User: The target is universal stress protein E from Gammaproteobacteria.

Target sequence: MAKYQSMLVVIDPNQDDQPALRRAVYLHQRIGGRIKAFLPIYDFSYEMTTLLSPDERTAMRQGVIAQRTAWIREQAKFYLESGVPIDVKVVWHNRPFERLFRRWSVRNTICC

Starting minibinder: GPEYEIFNDVIVIRKGGRFVIIDFGIFDVEEVLELLRNGSEEELREYFERYGYSSEFAREIIEFWRSDASN

Predicted complex (target, then binder):
Amino acid sequence: MAKYQSMLVVIDPNQDDQPALRRAVYLHQRIGGRIKAFLPIYDFSYEMTTLLSPDERTAMRQGVIAQRTAWIREQAKFYLESGVPIDVKVVWHNRPFERLFRRWSVRNTICC
Amino acid sequence: GPEYEIFNDVIVIRKGGRFVIIDFGIFDVEEVLELLRNGSEEELREYFERYGYSSEFAREIIEFWRSDASN
């Protein structure tokens, strides 16, 4: 009987290639389970504008969620067509990633 | 305690039947591991906010990491 496992994957919004998702699918193939893919986005203009009514902000947010959900589902197309259970959750950032410094720090700190 | 393995640029962090799978390009892996193992909810929130994540995002990761598997 297959065990139910839970996997949380953080999707990089700034590139199409998603090695963390690829690894999660590999694990799913071995041990089963479900994948939750968090897709963090930065939407400074949505979060900082005061020109929109509450209803307009909600509609804009829903549209961004739909667009980004479709984008990550395109990246995961073959996994989804294979029946891999991936749930995509779009989350907001309050500010841009500090990508260059973080990538350098990760590589220098955790060289296996 | 949580265990982890590294596969190229991806870390897989495991606690029972729950997995957190991270591309090294997003987070400092040693900081994330320490915070997931020993950090308070406030420390985790502050860490993720430093990288621009909302409190909603931080709460979802904390809930995922610290909840029991339902199997």
């Amino acid at each position: 009987m297959a065990k139910y496992q839970s996997m949380l994957v953080v999707i990089d919004p700034n590139q199409d290639d998603q090695p963390a998702l690829r690894r999660a699918v590999y694990l799913h193939q071995r041990i089963g389970g479900r994948i939750k893919a968090f897709l963090p986005i930065y939407d400074f203009s949505y979060e900082m504008t005061t020109l929109l009514s509450p209803d307009e902000r909600t509609a804009m947010r829903q549209g961004v969620i739909a667009q980004r959900t479709a984008w990550i589902r395109e990246q995961a197309k073959f996994y989804l067509e294979s029946g891999v259970p991936i749930d995509v959750k779009v989350v907001w950032h309050n500010r841009p990633f500090e990508r260059l410094f973080r990538r350098w720090s990760v590589r220098n700190t955790i060289c296996c | 305690g949580p265990e982890y393995e590294i596969f190229n640029d991806v870390i897989v962090i495991r606690k029972g039947g729950r997995f957190v799978i991270i591309d090294f390009g997003i987070f400092d892996v040693e900081e994330v591991l320490e915070l997931l193992r020993n950090g308070s909810e406030e420390e985790l929130r502050e860490y993720f906010e430093r990288y621009g994540y909302s409190s909603e995002f931080a709460r979802e990761i904390i809930e995922f990491w610290r909840s029991d598997a339902s199997n």

Reply: Nothing here is measured; every structure and every effect on binding is a model's prediction.

User: What does p.Val10Ile/p.Asp23Glu do to the binder?

Reply: It is predicted to bind more weakly, so the start remains the running best. Both mutations add one carbon to a side chain, in the binder's second and third strands. Neither this design nor the start has a reliable placement on the target, so contacts cannot explain the difference.

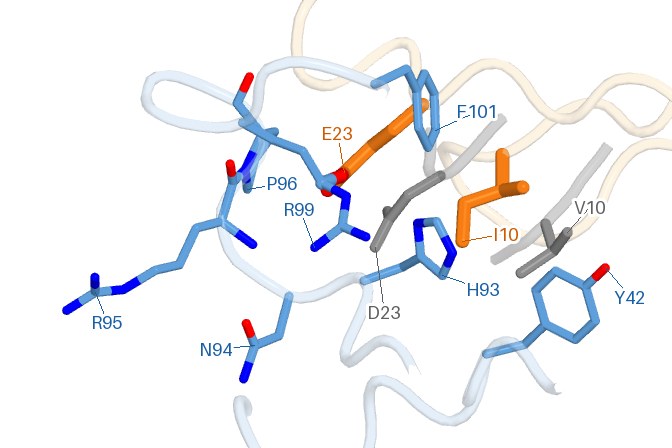
Binder mutations p.Val10Ile/p.Asp23Glu near target His93, Arg95 and Arg99, with the old binder overlaid on the new pose; old side chains are gray, new ones orange and target residues blue. The close-ups each come from a single predicted structure, whose polar contacts are dashed; the discussion ignores those that don't recur across predictions.

User: And p.Asp23Glu alone?

Reply: That is also a predicted loss against the start, and is dropped. The acid keeps its charge and reaches farther, but its partners are unknown because the pose remains uncertain.

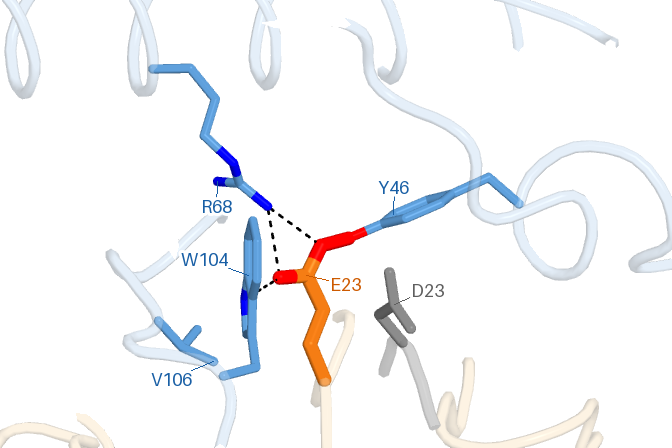
Binder p.Asp23Glu near target Tyr46, Arg68 and Trp104, with the old binder overlaid on the new pose.

User: How about p.Phe19Tyr/p.Phe64Ala?

Reply: The modelled interaction gets weaker, and the start stays. The third strand gains a hydroxyl and the third helix loses an aromatic ring. Without a dependable pose, neither can be singled out.

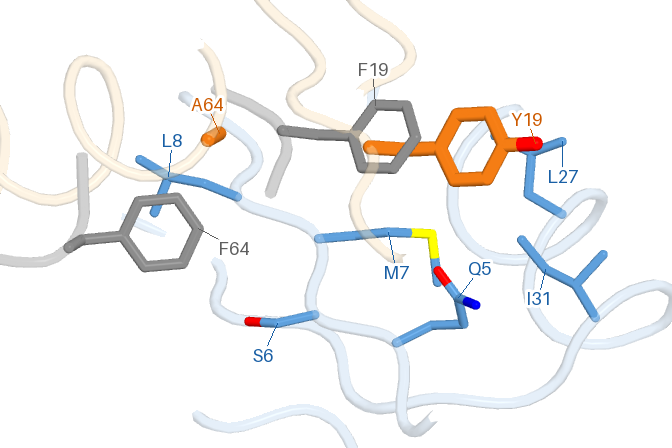
Binder p.Phe19Tyr/p.Phe64Ala with target Met7, Leu8, Leu27 and Ile31.

User: What happens with p.Arg50Tyr/p.Glu60Asp?

Reply: This design is predicted to bind more weakly than the start and is set aside. It removes a positive charge from the second helix and shortens an acid in the third, again with no trustworthy contacts to interpret.

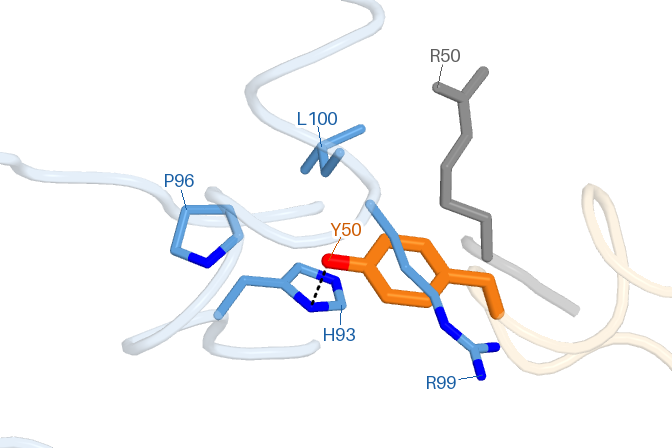
Binder p.Arg50Tyr near target His93, Pro96 and Arg99, with the old binder overlaid on the new pose.

User: What about p.Phe19Ala?

Reply: It gives a predicted gain and becomes the running best. A confident pose appears, in which binder Ala19 touches target Tyr4 and forms backbone hydrogen bonds with target Ser6 and Leu8. The binder's third strand thus pairs with a target strand, as in a shared sheet. The smaller side chain may ease that pairing here, though the backbone bonds do not themselves require alanine.

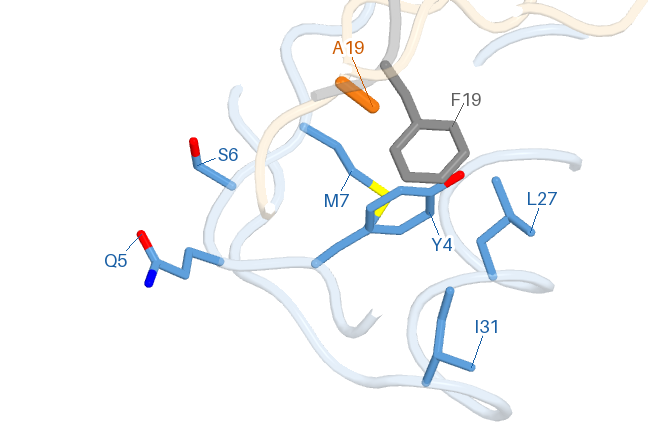
Binder p.Phe19Ala with target Tyr4, Ser6, Met7 and Leu27.

User: What does p.Asp23Glu do on that background?

Reply: Predicted binding is about the same, so it is not kept. Binder Glu23 adds a hydrogen bond to target Gln15 and contact with Pro19, yet like the aspartate it sits near the negative Asp12. The pose shifts, and among other changes binder Ile26 meets target Phe101 while binder Phe57 leaves target Val10. The gains and losses may cancel.

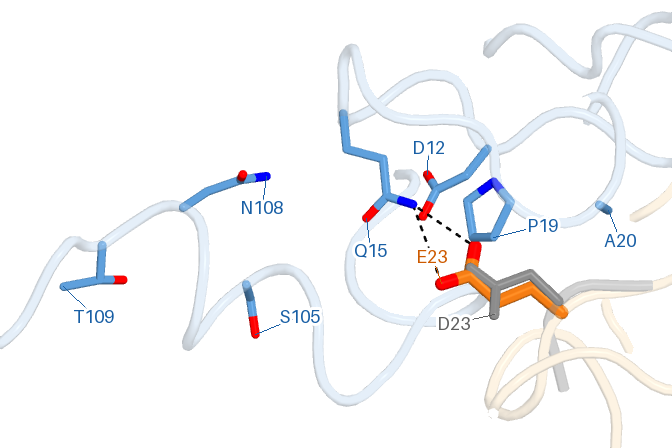
Binder p.Asp23Glu with target Asp12, Gln15 and Pro19.

User: How does p.Asp9Ser/p.Ala19Ser fare?

Reply: It is a large predicted loss, and the running best is unchanged. Binder Asp9, in a loop, only grazes target Arg107 and Asn108, whereas Ala19 belongs to the paired strand. With the serines, no reliable pose remains. A hydroxyl may suit the largely nonpolar surroundings of position 19 poorly, but losing Asp9 could matter too.

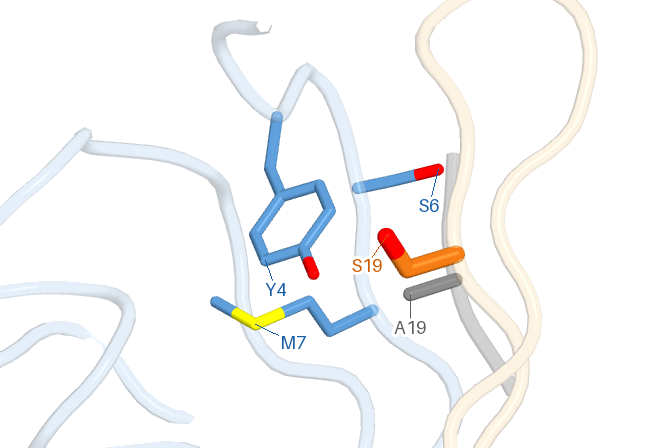
Binder p.Ala19Ser near target Tyr4, Ser6 and Met7, with the variant overlaid on the earlier pose.

User: And p.Asp9Ala/p.Gly25Asn?

Reply: The modelled interaction gets much weaker, and the pair is discarded. The pose becomes uncertain, although both loop residues have only marginal contacts in the running best, Gly25 with target Trp104 and Ser105. Those contacts do not explain the result. Perhaps the loops rely on aspartate or flexible glycine for their shape.

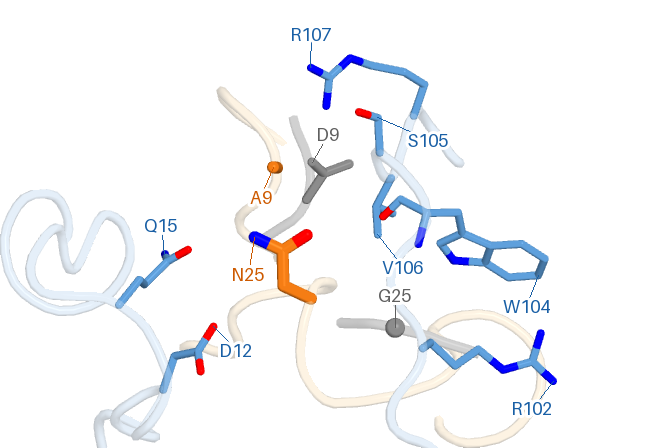
Binder p.Asp9Ala/p.Gly25Asn with target Trp104, Ser105 and Arg107.

User: What comes of p.Glu5His/p.Glu60Tyr?

Reply: There is essentially no predicted change, and neither is carried forward. Two salt bridges disappear, from binder Glu5 in the first strand to target Arg23 and from binder Glu60 in the third helix to target Lys89. His5 finds no steady partner, and Tyr60 rests on target Leu8 instead of Phe38. As the pose shifts, binder Ile22 reaches target Val10, so nonpolar contact may make up for the lost charge pairs.

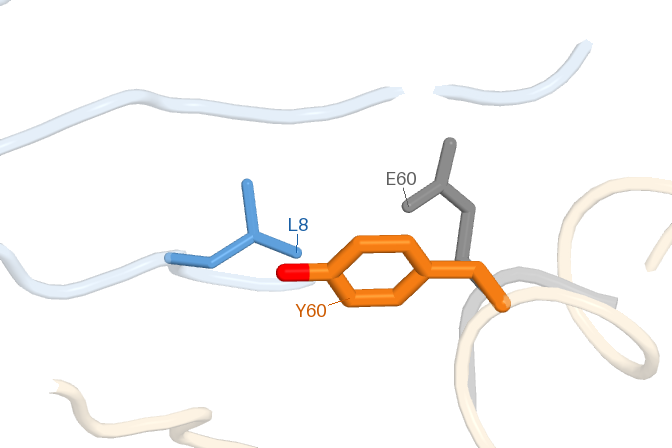
Binder p.Glu60Tyr beside target Leu8, with the old binder overlaid on the new pose.

User: What about p.Ala19Val/p.Phe27Tyr/p.Tyr53Phe?

Reply: This design is predicted to bind far more weakly and is dropped. It has no dependable pose. Valine adds a branch in the paired strand, while the loop mutations add a hydroxyl at binder 27, which lacks steady contact, and remove one at 53, which brushes target His93 and Phe97. Their effects cannot be separated.

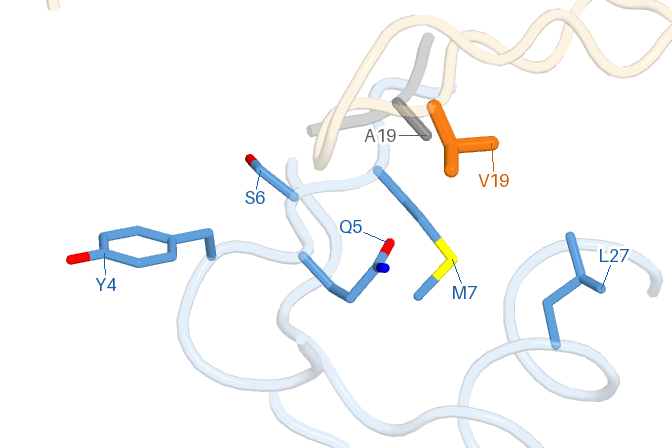
Binder p.Ala19Val with target Tyr4, Ser6, Met7 and Leu27.

User: And p.Ile21Arg/p.Tyr53Phe?

Reply: A large predicted loss leaves the running best in place. Binder Ile21, in the third strand, nestles among target Met7, Val9, Ala20 and Ala24, with backbone hydrogen bonds to Leu8 and Val10. The variant cannot be placed confidently. Burying a charge in that hydrophobic patch is a plausible cause, but p.Tyr53Phe also occurs in the previous design and may contribute.

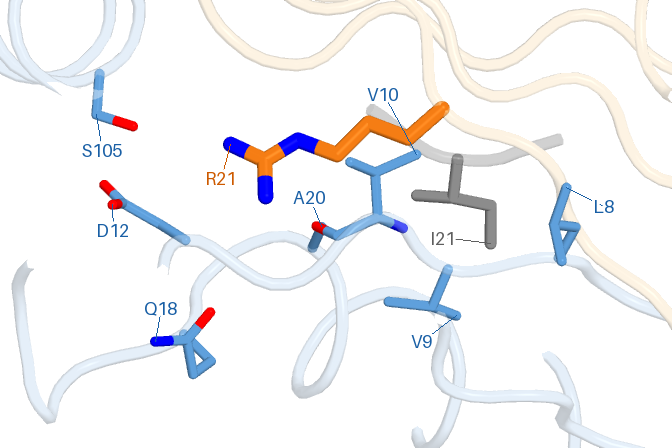
Binder p.Ile21Arg near target Val9, Val10 and Ala20, with the variant overlaid on the earlier pose.

User: What does p.Ser54His do?

Reply: The modelled interaction stays about as strong, so serine is retained. Both residues at this loop position lie against target His93, and histidine adds a hydrogen bond to it. Meanwhile binder Val20 loses contact with target Leu8, which may offset that bond.

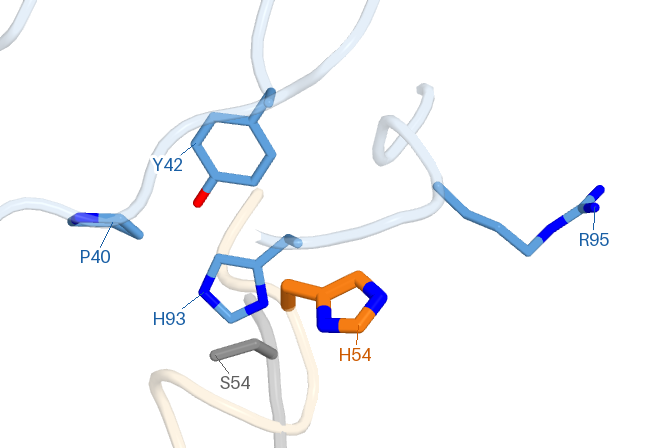
Binder p.Ser54His with target Pro40, Tyr42 and His93.

User: How about p.Asp23Glu/p.Ile26Met?

Reply: This design is predicted to bind more tightly and takes over as the running best. Binder Ile26 has no steady contact from its loop, whereas the longer, flexible Met26 lies across target Val10, Ile11, Asp12 and Phe97. Binder Glu23, still near target Asp12, reaches Gln15 and Pro19 and forms a salt bridge with Arg99. The shifted pose also brings hydrogen bonds from the backbones of binder Arg50 and Gly52 to target Arg95 and Asn94. Since p.Asp23Glu alone makes little difference on this background, methionine seems to supply the gain, by itself or together with the glutamate.

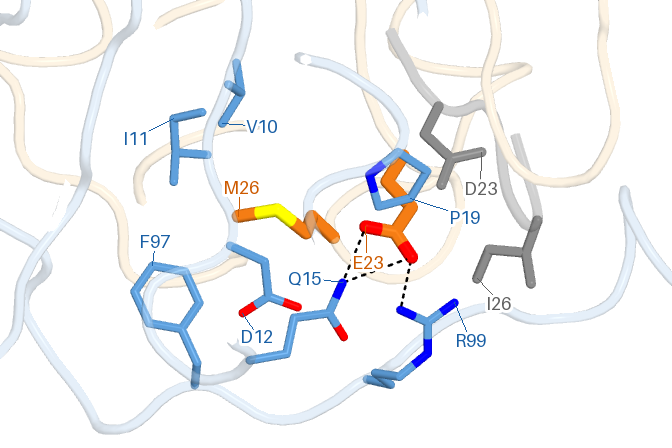
Binder p.Asp23Glu/p.Ile26Met with target Val10, Asp12, Gln15, Phe97 and Arg99.

User: What follows from p.Tyr4Leu/p.Met26Arg?

Reply: The modelled interaction gets weaker, and neither is kept. Binder position 4, in the first strand, has no steady contact either way. Arg26 gives up methionine's packing and merely skims target Asp12, despite their opposite charges. The pose moves, breaking the bonds from binder Arg50 and Gly52. This suggests that position 26 prefers a nonpolar chain, though Leu4 could affect the fold.

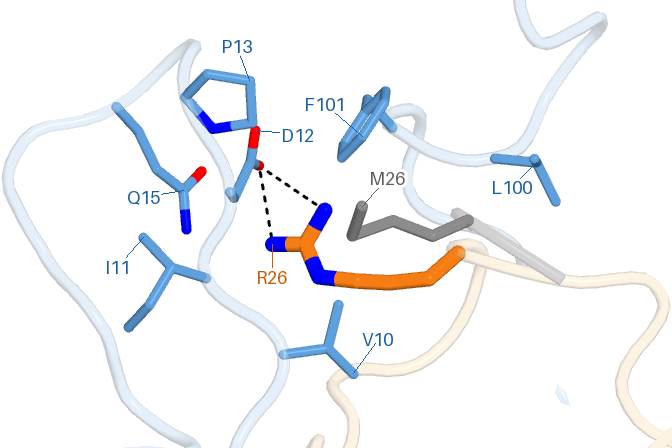
Binder p.Met26Arg with target Val10, Ile11 and Asp12.

User: And p.Gly17Ala/p.Phe57Glu?

Reply: Predicted binding is much weaker, so the running best stands. In that design, binder Gly17 makes a backbone hydrogen bond from its loop to target Ser6, and Phe57 in the third helix covers target Val10, Phe38 and Val91. The mutant has no reliable pose. An acid is a poor match for that greasy surface, and alanine may strain a glycine turn; either could be responsible.

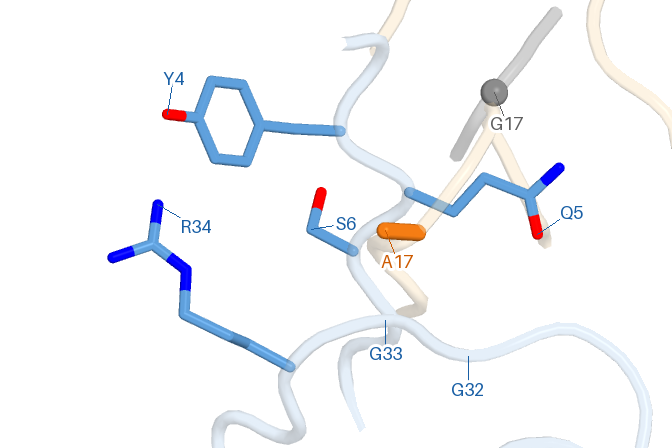
Binder p.Gly17Ala near target Gln5, Ser6 and Gly33, with the variant overlaid on the earlier pose.

User: What about p.Val10Ile/p.Ala19Phe/p.Ser70Leu?

Reply: It is a predicted loss and is not adopted. Binder Phe19 keeps the backbone pairing and adds packing against target Met7, Leu27 and Ile31, while position 70, near the chain's end, has no steady partner before or after. In the second strand, Ile10 keeps valine's contacts with target Pro19 and Ala20 but loses Arg23. Binder Val12 also leaves target Leu27, and binder Met26 leaves Phe97. The bulkier isoleucine may sit less well against the target helix, but its effect is not isolated.

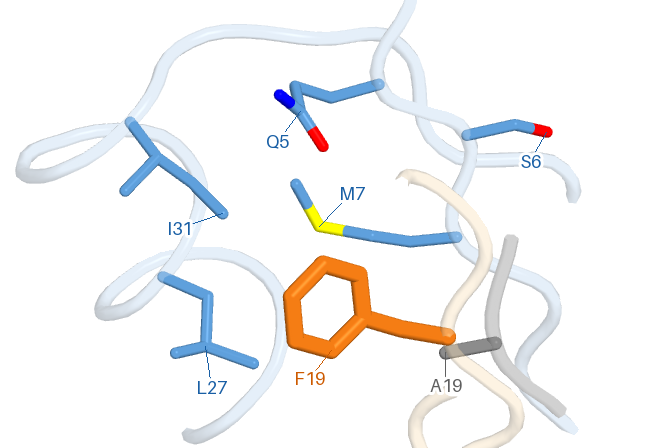
Binder p.Ala19Phe with target Met7, Leu27 and Ile31.

User: And p.Ala19Phe/p.Ile61Phe/p.Ser70Leu?

Reply: The modelled interaction gets stronger, and all three enter the running best. Binder Phe19 adds contacts with target Gln5, Met7 and Ile31 to its backbone bonds. In the third helix, Phe61 keeps isoleucine's contact with target Leu8 but not Phe38, and Leu70 has no steady contact. Two mutations are shared with the previous design, so the contrast comes from keeping binder Val10, gaining Phe61, or both. Removing Phe19 helps the starting design, so its value appears to depend on the surrounding sequence.

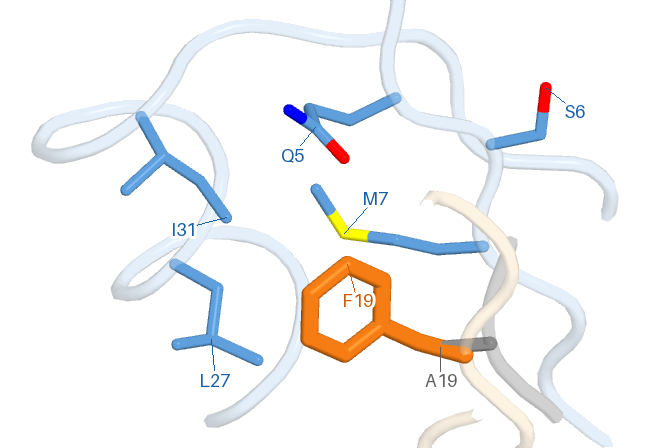
Binder p.Ala19Phe with target Gln5, Met7 and Ile31.

User: What does p.Val10Pro/p.Phe27Tyr do?

Reply: It is predicted to bind far more weakly and is rejected. In the running best, binder Val10 sits on target Pro19, Ala20 and Arg23, and binder Phe27 touches target Val10. The new design has no confident placement. Proline lacks a backbone amide hydrogen and may disrupt the second strand, although p.Phe27Tyr also features in an earlier large predicted loss.

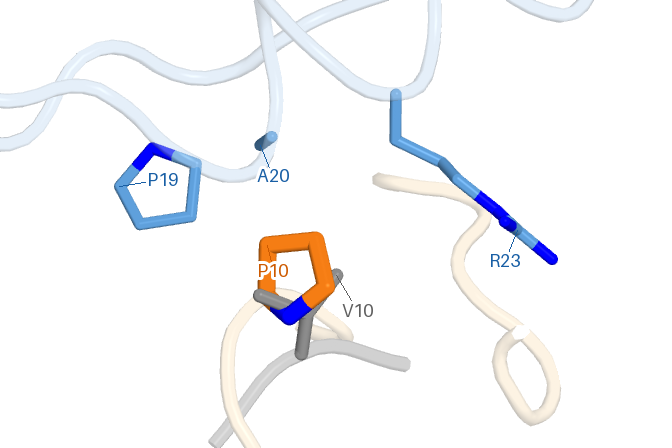
Binder p.Val10Pro with target Pro19, Ala20 and Arg23.

User: How does p.Phe7Tyr/p.Phe24Gln fare?

Reply: The pair brings a predicted gain and becomes the running best. Binder Tyr7, in the first strand, leans on target Arg23 just as phenylalanine does. In the loop, Phe24 hardly reaches target Arg99, whereas Gln24 hydrogen bonds to it through its own backbone. Binder Ile21 regains a backbone bond to target Val10, and binder Glu23 packs against target Arg99, though a few contacts elsewhere lapse. A polar residue may let this loop settle better, but neither mutation is tested alone.

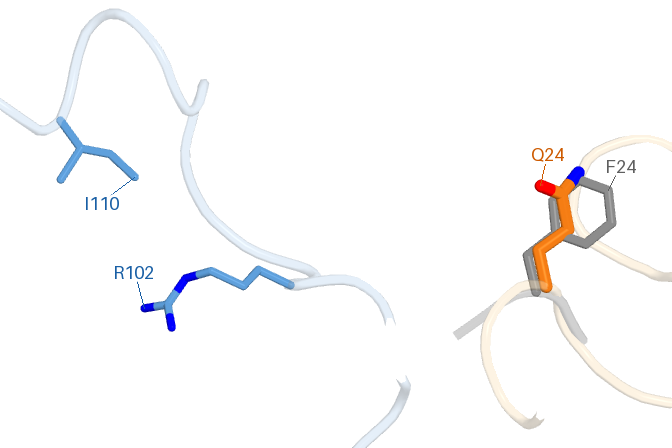
Binder p.Phe24Gln with target Arg102 and Ile110.

User: Which design is best overall?

Reply: That last one, which has a confident interface and is predicted to bind far more tightly than the start. It carries p.Phe7Tyr/p.Asp23Glu/p.Phe24Gln/p.Ile26Met/p.Ile61Phe/p.Ser70Leu, with position 19 back to phenylalanine.

Final sequence: GPEYEIYNDVIVIRKGGRFVIIEQGMFDVEEVLELLRNGSEEELREYFERYGYSSEFAREFIEFWRSDALN

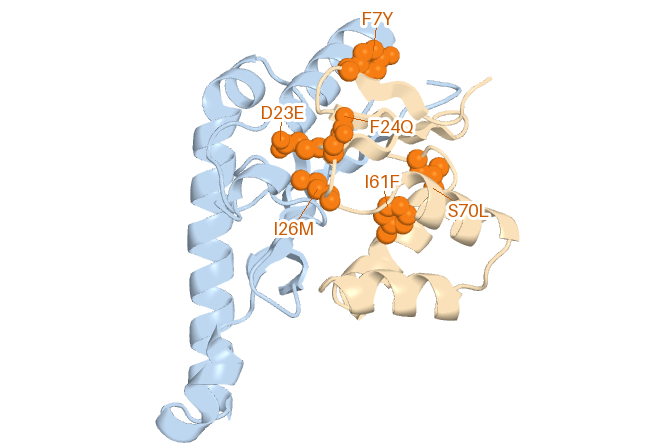
The whole final complex, with the target pale blue, the binder pale orange and side chains that differ from the start as orange spheres.

User: What does this target want from a binder?

Reply: The predictions favor strand pairing flanked by hydrophobic packing. The backbones of binder Gly17, Phe19 and Ile21 bond to target Ser6, Leu8 and Val10. On one side, nonpolar Ile21 meets target Met7, Val9, Ala20 and Ala24, and compact binder Val10 rests on the target helix at Pro19 and Ala20. Binder position 19 accepts alanine or phenylalanine depending on context. On the other side, aromatic binder Phe57, Phe61 and Phe64 cover target Leu8, Val10, Phe38 and Val91, with flexible binder Met26 reaching target Phe97.

At the rim, the favored design pairs binder Glu23 and Gln24 with target Arg99, and binder Glu60 with target Lys89, though an added polar contact does not guarantee a predicted gain. The predictions argue against charges at binder 21, 26 or 57, proline or isoleucine at 10, and replacing Asp9, Gly17, Gly25, Phe27 or Tyr53. Each of those cautions comes from designs with several mutations, so none is established individually.